# Side-chain swaps in a minibinder for a DUF4329 protein

The surface this binder covers, on a DUF4329 domain-containing protein from Rhodobacterales, combines an exposed strand and its flanking loops with a helix bearing several nonpolar side chains.

Target: MRMLGLLLGLLVLVSPVQASDAQVEALAKQLLRELQAKSIKGNREYCGLIGRRPDGSLVSTRVARGQKAQCRYPLPDPRTVVVASFHTHGAFLKRYDNEVPSLFDVLNDMTAQSDGYVSTPGGRFWHIDGETGTIRLLCGPKCLPWDPRYVDGATGFIAGKYTLQELKARQ

Starting binder, 71 residues: MEMTEEEFLEEFKEIVVKFLKKKNRRLNLEGVAKEKGYDLVDLAKEFRETLGPNPTDEDIEEFLKRKGLLD

Structure prediction before any mutation:
Amino acid sequence: MRMLGLLLGLLVLVSPVQASDAQVEALAKQLLRELQAKSIKGNREYCGLIGRRPDGSLVSTRVARGQKAQCRYPLPDPRTVVVASFHTHGAFLKRYDNEVPSLFDVLNDMTAQSDGYVSTPGGRFWHIDGETGTIRLLCGPKCLPWDPRYVDGATGFIAGKYTLQELKARQ
Amino acid sequence: MEMTEEEFLEEFKEIVVKFLKKKNRRLNLEGVAKEKGYDLVDLAKEFRETLGPNPTDEDIEEFLKRKGLLD
Repeated sequence: MRMLGLLLGLLVLVSPVQASDAQVEALAKQLLRELQAKSIKGNREYCGLIGRRPDGSLVSTRVARGQKAQCRYPLPDPRTVVVASFHTHGAFLKRYDNEVPSLFDVLNDMTAQSDGYVSTPGGRFWHIDGETGTIRLLCGPKCLPWDPRYVDGATGFIAGKYTLQELKARQ
Repeated sequence: MEMTEEEFLEEFKEIVVKFLKKKNRRLNLEGVAKEKGYDLVDLAKEFRETLGPNPTDEDIEEFLKRKGLLD
């Protein structure tokens, strides 16, 4: 038997994408955790990008201070490849329904062909898959620092996962 | 043929998402529109009727600002 089959097996076993995804998620979670208090207090979004340097290490941009429902991403270092976005959703507002990533959040990440991470006033932490448009609740509510005004179920049931089509139907 | 409400809405979303991506911006369009009392289909129809099918970036930004959807 030739050694080629073993090399293919090693390539499958060595999945750097999974390790890189876990590192990106951990960095996004830490950044969003640190931003929650001021985002909630000021009712402002904060946003940034996570890039990968040529040596494989991760770096975030500075964090931009946005407004209630918008944020202008900082320009990434041109020597990095952007691998994810992150942003907060400000303070809890019953009518605003900001406990779930918006459809535009998902569409933007799909257009960018990169993942997104979102923290919400209720302390939820979401992942947006930029390839499929699927969002998945990674933890929460009350996983990250959260707005004491948060009322569970105020905008109805919130699932732990939405496909793009399910999210469109929610609108 | 006339555009359906779904076609107006999908065109509006596609144009605005491309504009936001190009401008490196994040915007919760649905949330802001809901807060201001806009129906998204009506907004999409107004967008198309005002700007046509191929608006410039300046047209898009001006429309969104005029509606209070963008600062």

All structures and binding outcomes here are computed, not measured. Each variant is made from the working design, the best so far, and compared with it. That is initially the starting binder, which the prediction cannot place reliably on the target.

## L27N

Is L27N one to keep or toss? Toss; predicted binding worsens. A leucine in the binder's strand becomes a polar asparagine. Neither version has a dependable pose, so contacts cannot explain the drop.

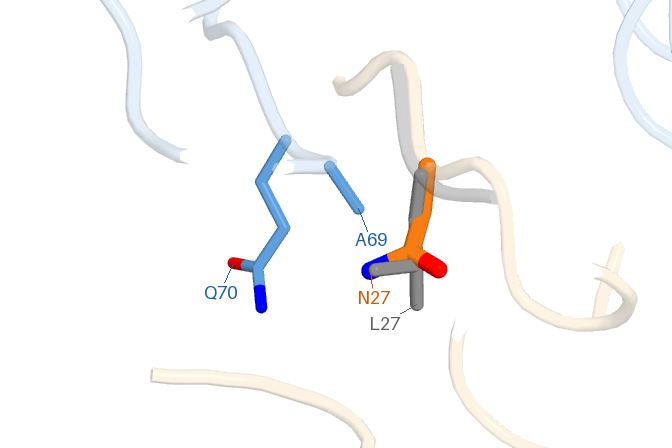
L27N near target A69 and Q70, with the old side chain gray, the new one orange and target residues blue. In every panel, a dashed line is a polar contact in that particular model; only those that persist from model to model count as bonds in the text.

## R25I

In which direction does R25I shift affinity? Upward, the model predicts. The binder now settles into a defined pose, with I25 against target R72. Isoleucine favors strands, and removing arginine may also avoid repulsion from R72. This becomes the working design.

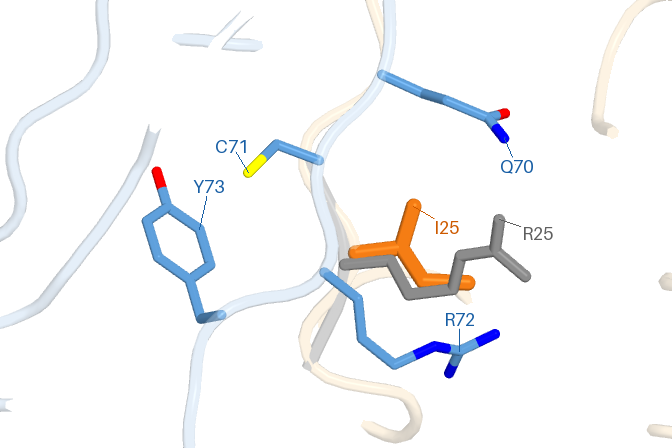
R25I with target Q70, C71, R72 and Y73.

## N24D

What would you expect N24D to do to binding strength? Probably nothing, by the prediction. This binder loop residue hydrogen-bonds to target Y73 backbone to backbone, which aspartate does too. Binder E30 gains contact with target L103, to no evident benefit. N24 stays.

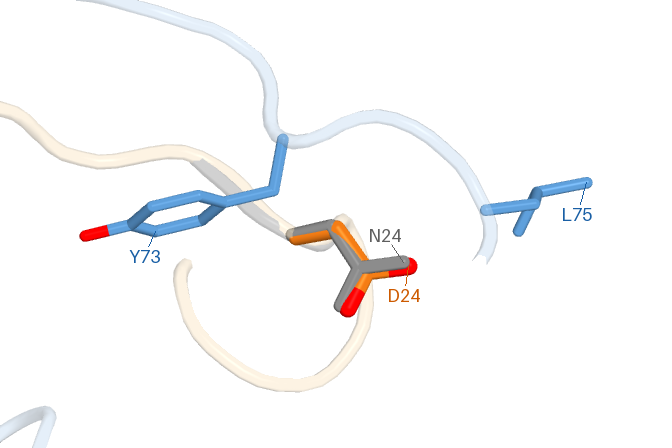
N24D with target Y73 and L75.

## L27H

Does L27H strengthen, weaken or preserve binding? Weakens it, by the computed estimate. Binder L27 rests against target Q70, whereas with histidine the pose becomes uncertain. As with asparagine, a more polar side chain seems a poor substitute, and leucine remains.

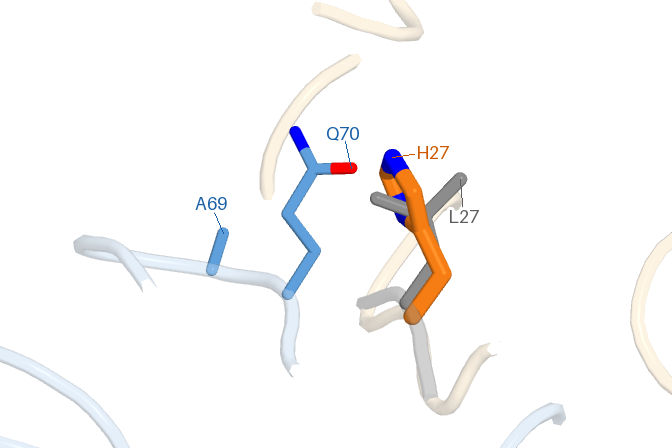
L27H with target A69 and Q70.

## D71Y

Does D71Y do anything to binding at all? Not really; it is predicted to be neutral. The binder's last residue gives up side-chain hydrogen bonds to target Q67 and Q70, but still touches both and keeps its backbone bond to Q70. Target Y96 also trades hydrogen-bond partners, from binder N28 to E35. The lost bonds appear dispensable or compensated, and the swap is left behind.

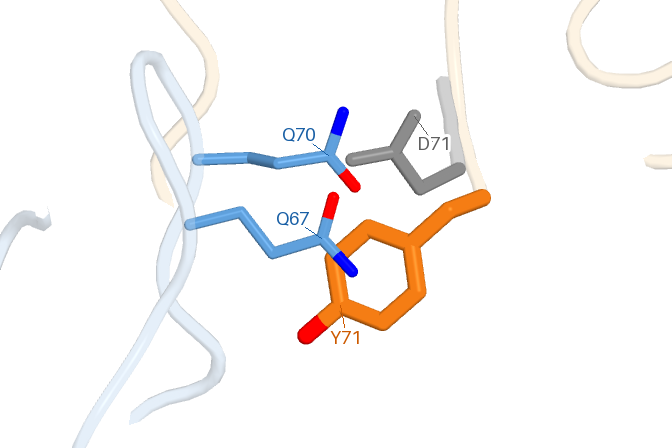
D71Y with target Q67 and Q70.

## L69V

Would L69V make a stronger or weaker candidate? Neither; it looks equivalent in the model. Both side chains at this binder loop position only graze target Q70, so there is probably little to gain or lose. L69 is retained.

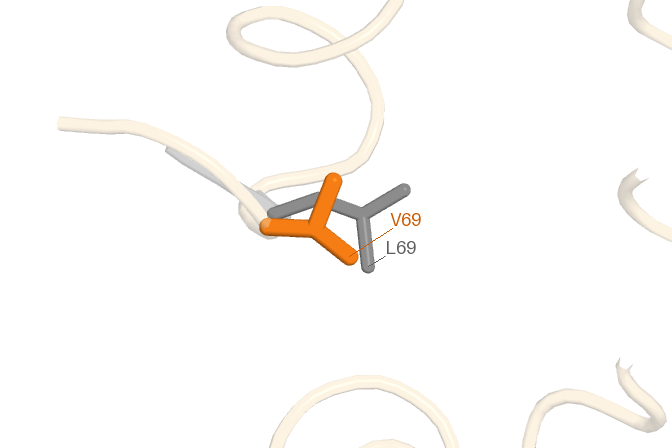
L69V, with no target residue near enough to be drawn.

## R26L + N28Y

Should R26L + N28Y be kept or tossed? Either; predicted binding is about the same. In the binder's strand, R26 forms salt bridges with target E45 and D105 and hydrogen bonds with H87 and H89. Leucine loses these but still lies against target C71, Y73, H87 and D105. In the adjoining loop, tyrosine replaces N28's hydrogen bond to target Y96 with packing against A69, Y96 and S102.

Both positions keep their backbone bonds, to target C71 and A69 respectively. New packing may offset the lost polar contacts, though the two swaps cannot be judged separately. Neither is carried forward.

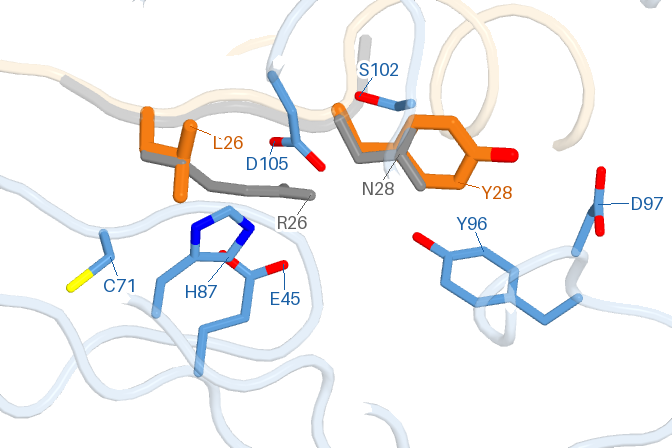
R26L + N28Y with target E45, C71, H87, Y96, D97, S102 and D105.

## E30Y

Which way does E30Y move affinity? Upward, in the prediction. Glutamate in the binder's second helix touches target F104 and hydrogen-bonds to its backbone. Tyrosine gives up that bond and lies against both L103 and F104, a greasy patch that plausibly prefers a ring to a charge. The gain comes even though binder K13 now sits near the like-charged target K168. Y30 joins the working design.

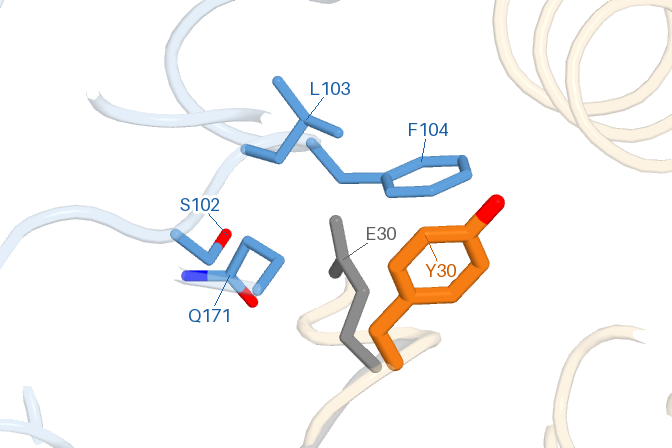
E30Y with target S102, L103, F104 and Q171.

## N24G

What effect, if any, should N24G have on binding? It probably weakens it, the model says. The backbone bond to target Y73 survives and binder K13 is no longer close to target K168, so the contacts do not explain the loss. Since aspartate is tolerated here, glycine may simply leave the binder's loop too flexible. N24 stays.

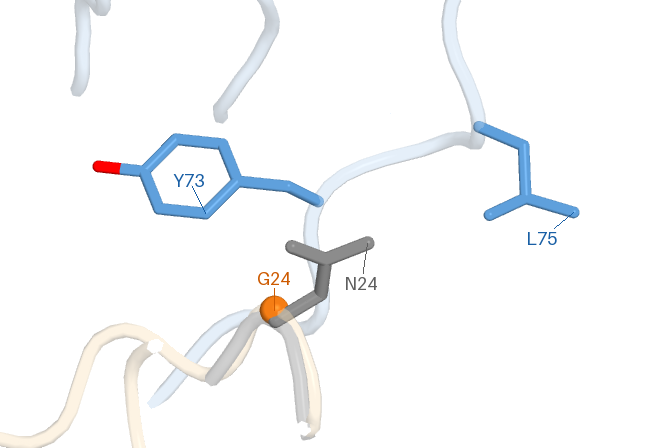
N24G with target Y73 and L75.

## L20I

What is your best estimate for L20I: stronger, weaker or unchanged binding? Weaker, as computed. L20, in the binder's first helix, sits against target F104, while isoleucine only brushes F104 and N108. Branching nearer the backbone apparently spoils the fit. New hydrogen bonds from binder R26 and K34 to the backbones of target A69 and Q171 do not make up for it, and L20 is kept.

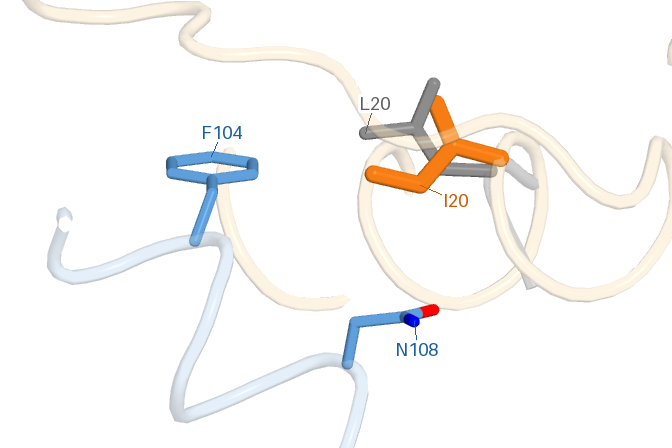
L20I with target F104 and N108.

## L29V

Does L29V affect binding at all? Yes, it is predicted to strengthen it greatly. Both residues contact target F104 from the binder's second helix, so the visible changes lie elsewhere. Binder V17 shifts from target F104 to N108, K34 gains a hydrogen bond to the backbone of target Q171, and R26 loses its packing against target C71. The smaller valine may let the helices seat better, although these contacts hardly explain so large a gain. V29 is carried forward.

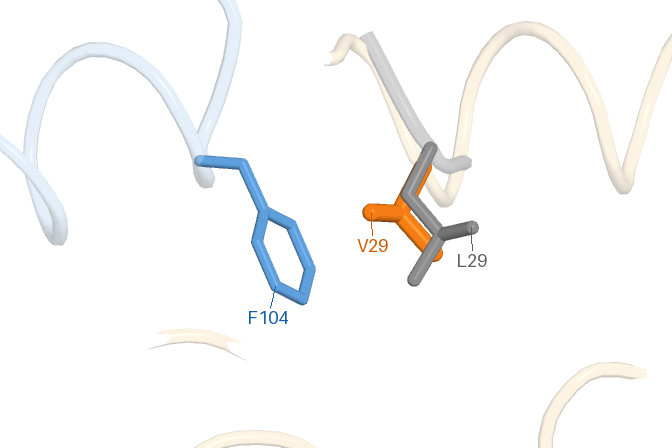
L29V with target F104.

## I25P + L27M

Is the I25P + L27M variant a stronger or weaker candidate? Far weaker, by the prediction. In the working design, binder I25 touches target R72 and makes a backbone hydrogen bond to N108, while L27 meets target Q70. The variant cannot be placed with confidence. Proline lacks a backbone NH and tends to disrupt strands, making it a natural suspect, but the other swaps at position 27 also fare badly. Both are discarded.

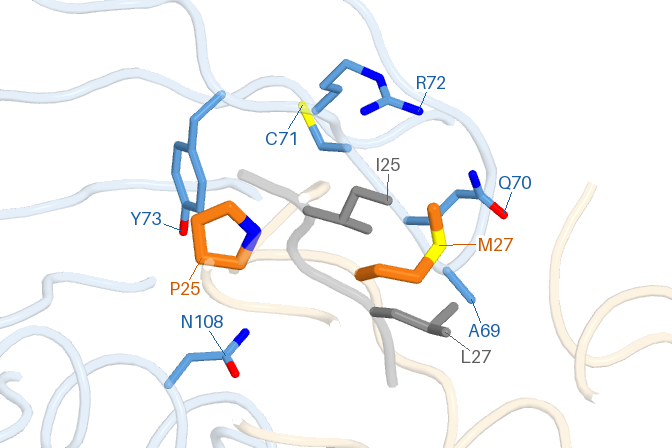
I25P + L27M laid onto the earlier design's pose, with target A69, Q70, C71, R72, Y73 and N108.

## K21H

Keep or toss K21H? Keep; modelled binding improves. Lysine and histidine both reach from the binder's first helix to target T111 and A112, so the contacts leave the reason open. A compact, mostly uncharged ring may suit these small residues better than a flexible, charged chain.

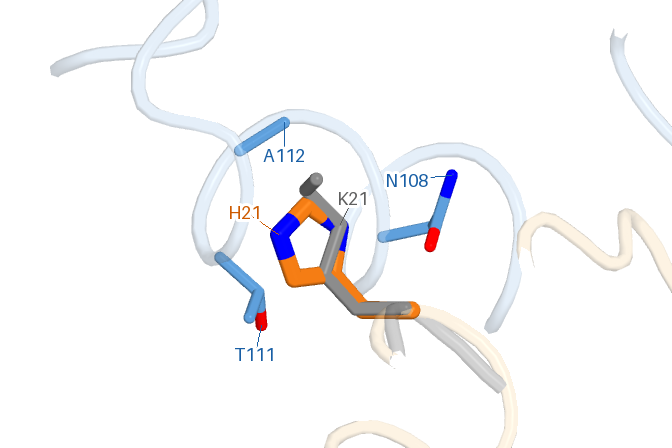
K21H with target N108, T111 and A112.

## H21I

Where does H21I take affinity? Downward, the model suggests. Isoleucine touches target N108 and T111 but misses A112, which histidine and lysine both reach. Binder K34 also loses its hold on target Q171. Binder N24 gains packing with target Y73, and I25 a backbone bond to target N108, but these apparently fall short. H21 stays.

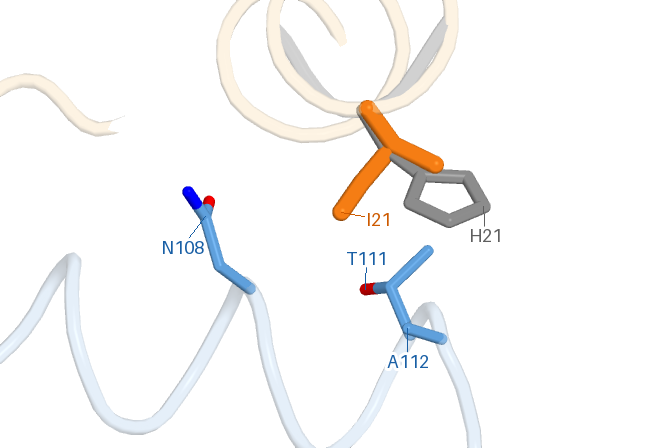
H21I with target N108, T111 and A112.

## K13E + D71Q

What would you expect of K13E + D71Q? Probably stronger binding, according to the prediction. In the binder's first helix, glutamate keeps lysine's contacts with target F104 and L107 while removing a positive charge near target K168, though binder E10 loses its salt bridge to that residue. At the binder's tail, glutamine meets target Q67 and Q70 as aspartate does. Relief of repulsion is a plausible cause, but neither swap is tested alone. Both are kept.

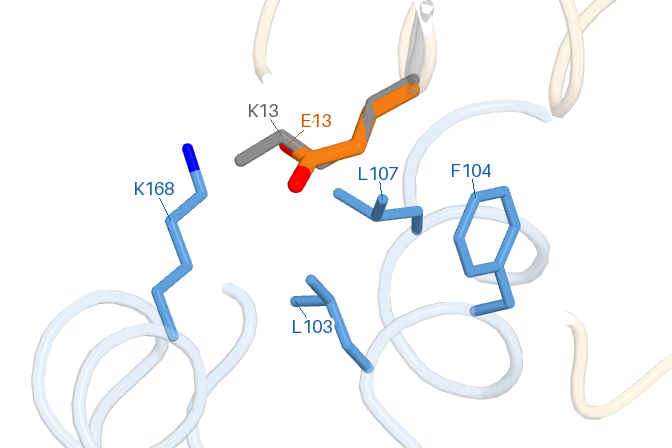
K13E with target L103, F104, L107 and K168.

## What this target wants from a binder

The best design overall carries K13E + K21H + R25I + L29V + E30Y + D71Q. It has a confidently modelled interface and is predicted to bind far better than the starting binder.

Final binder: MEMTEEEFLEEFEEIVVKFLHKKNIRLNVYGVAKEKGYDLVDLAKEFRETLGPNPTDEDIEEFLKRKGLLQ

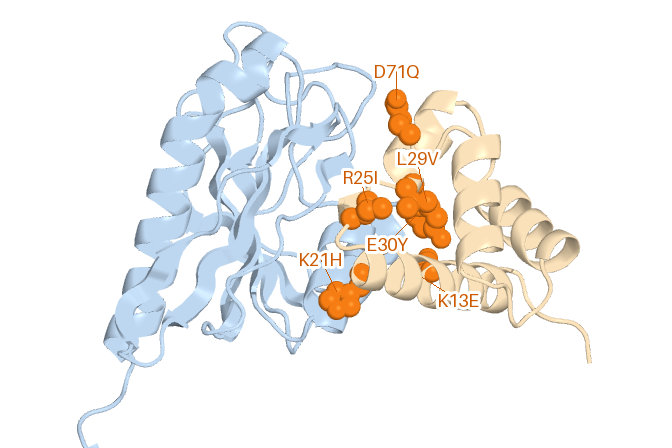
The whole final complex, with the target pale blue, the binder pale orange and side chains that differ from the start as orange spheres.

The predictions favor a close nonpolar fit around target F104, supplied by binder F12, V16, V17, L20, V29 and Y30. Shape matters: leucine beats isoleucine at 20, valine beats leucine at 29, and tyrosine at 30 also covers target L103. Histidine is the best side chain tried at binder position 21, against target T111 and A112.

They also favor a binder strand running along the target's, with backbone bonds from binder N24, R26 and N28 to target Y73, C71 and A69. Isoleucine suits position 25 and leucine position 27. Binder R26 pairs with target E45 and D105, though it can be replaced together with N28 at no clear predicted cost. Binder positions 69 and 71 look tolerant.

The models argue against glycine at binder position 24, arginine at 25, polar residues at 27 and the proline and methionine pair in the strand. More tentatively, they disfavor a positive charge at 13, near target K168.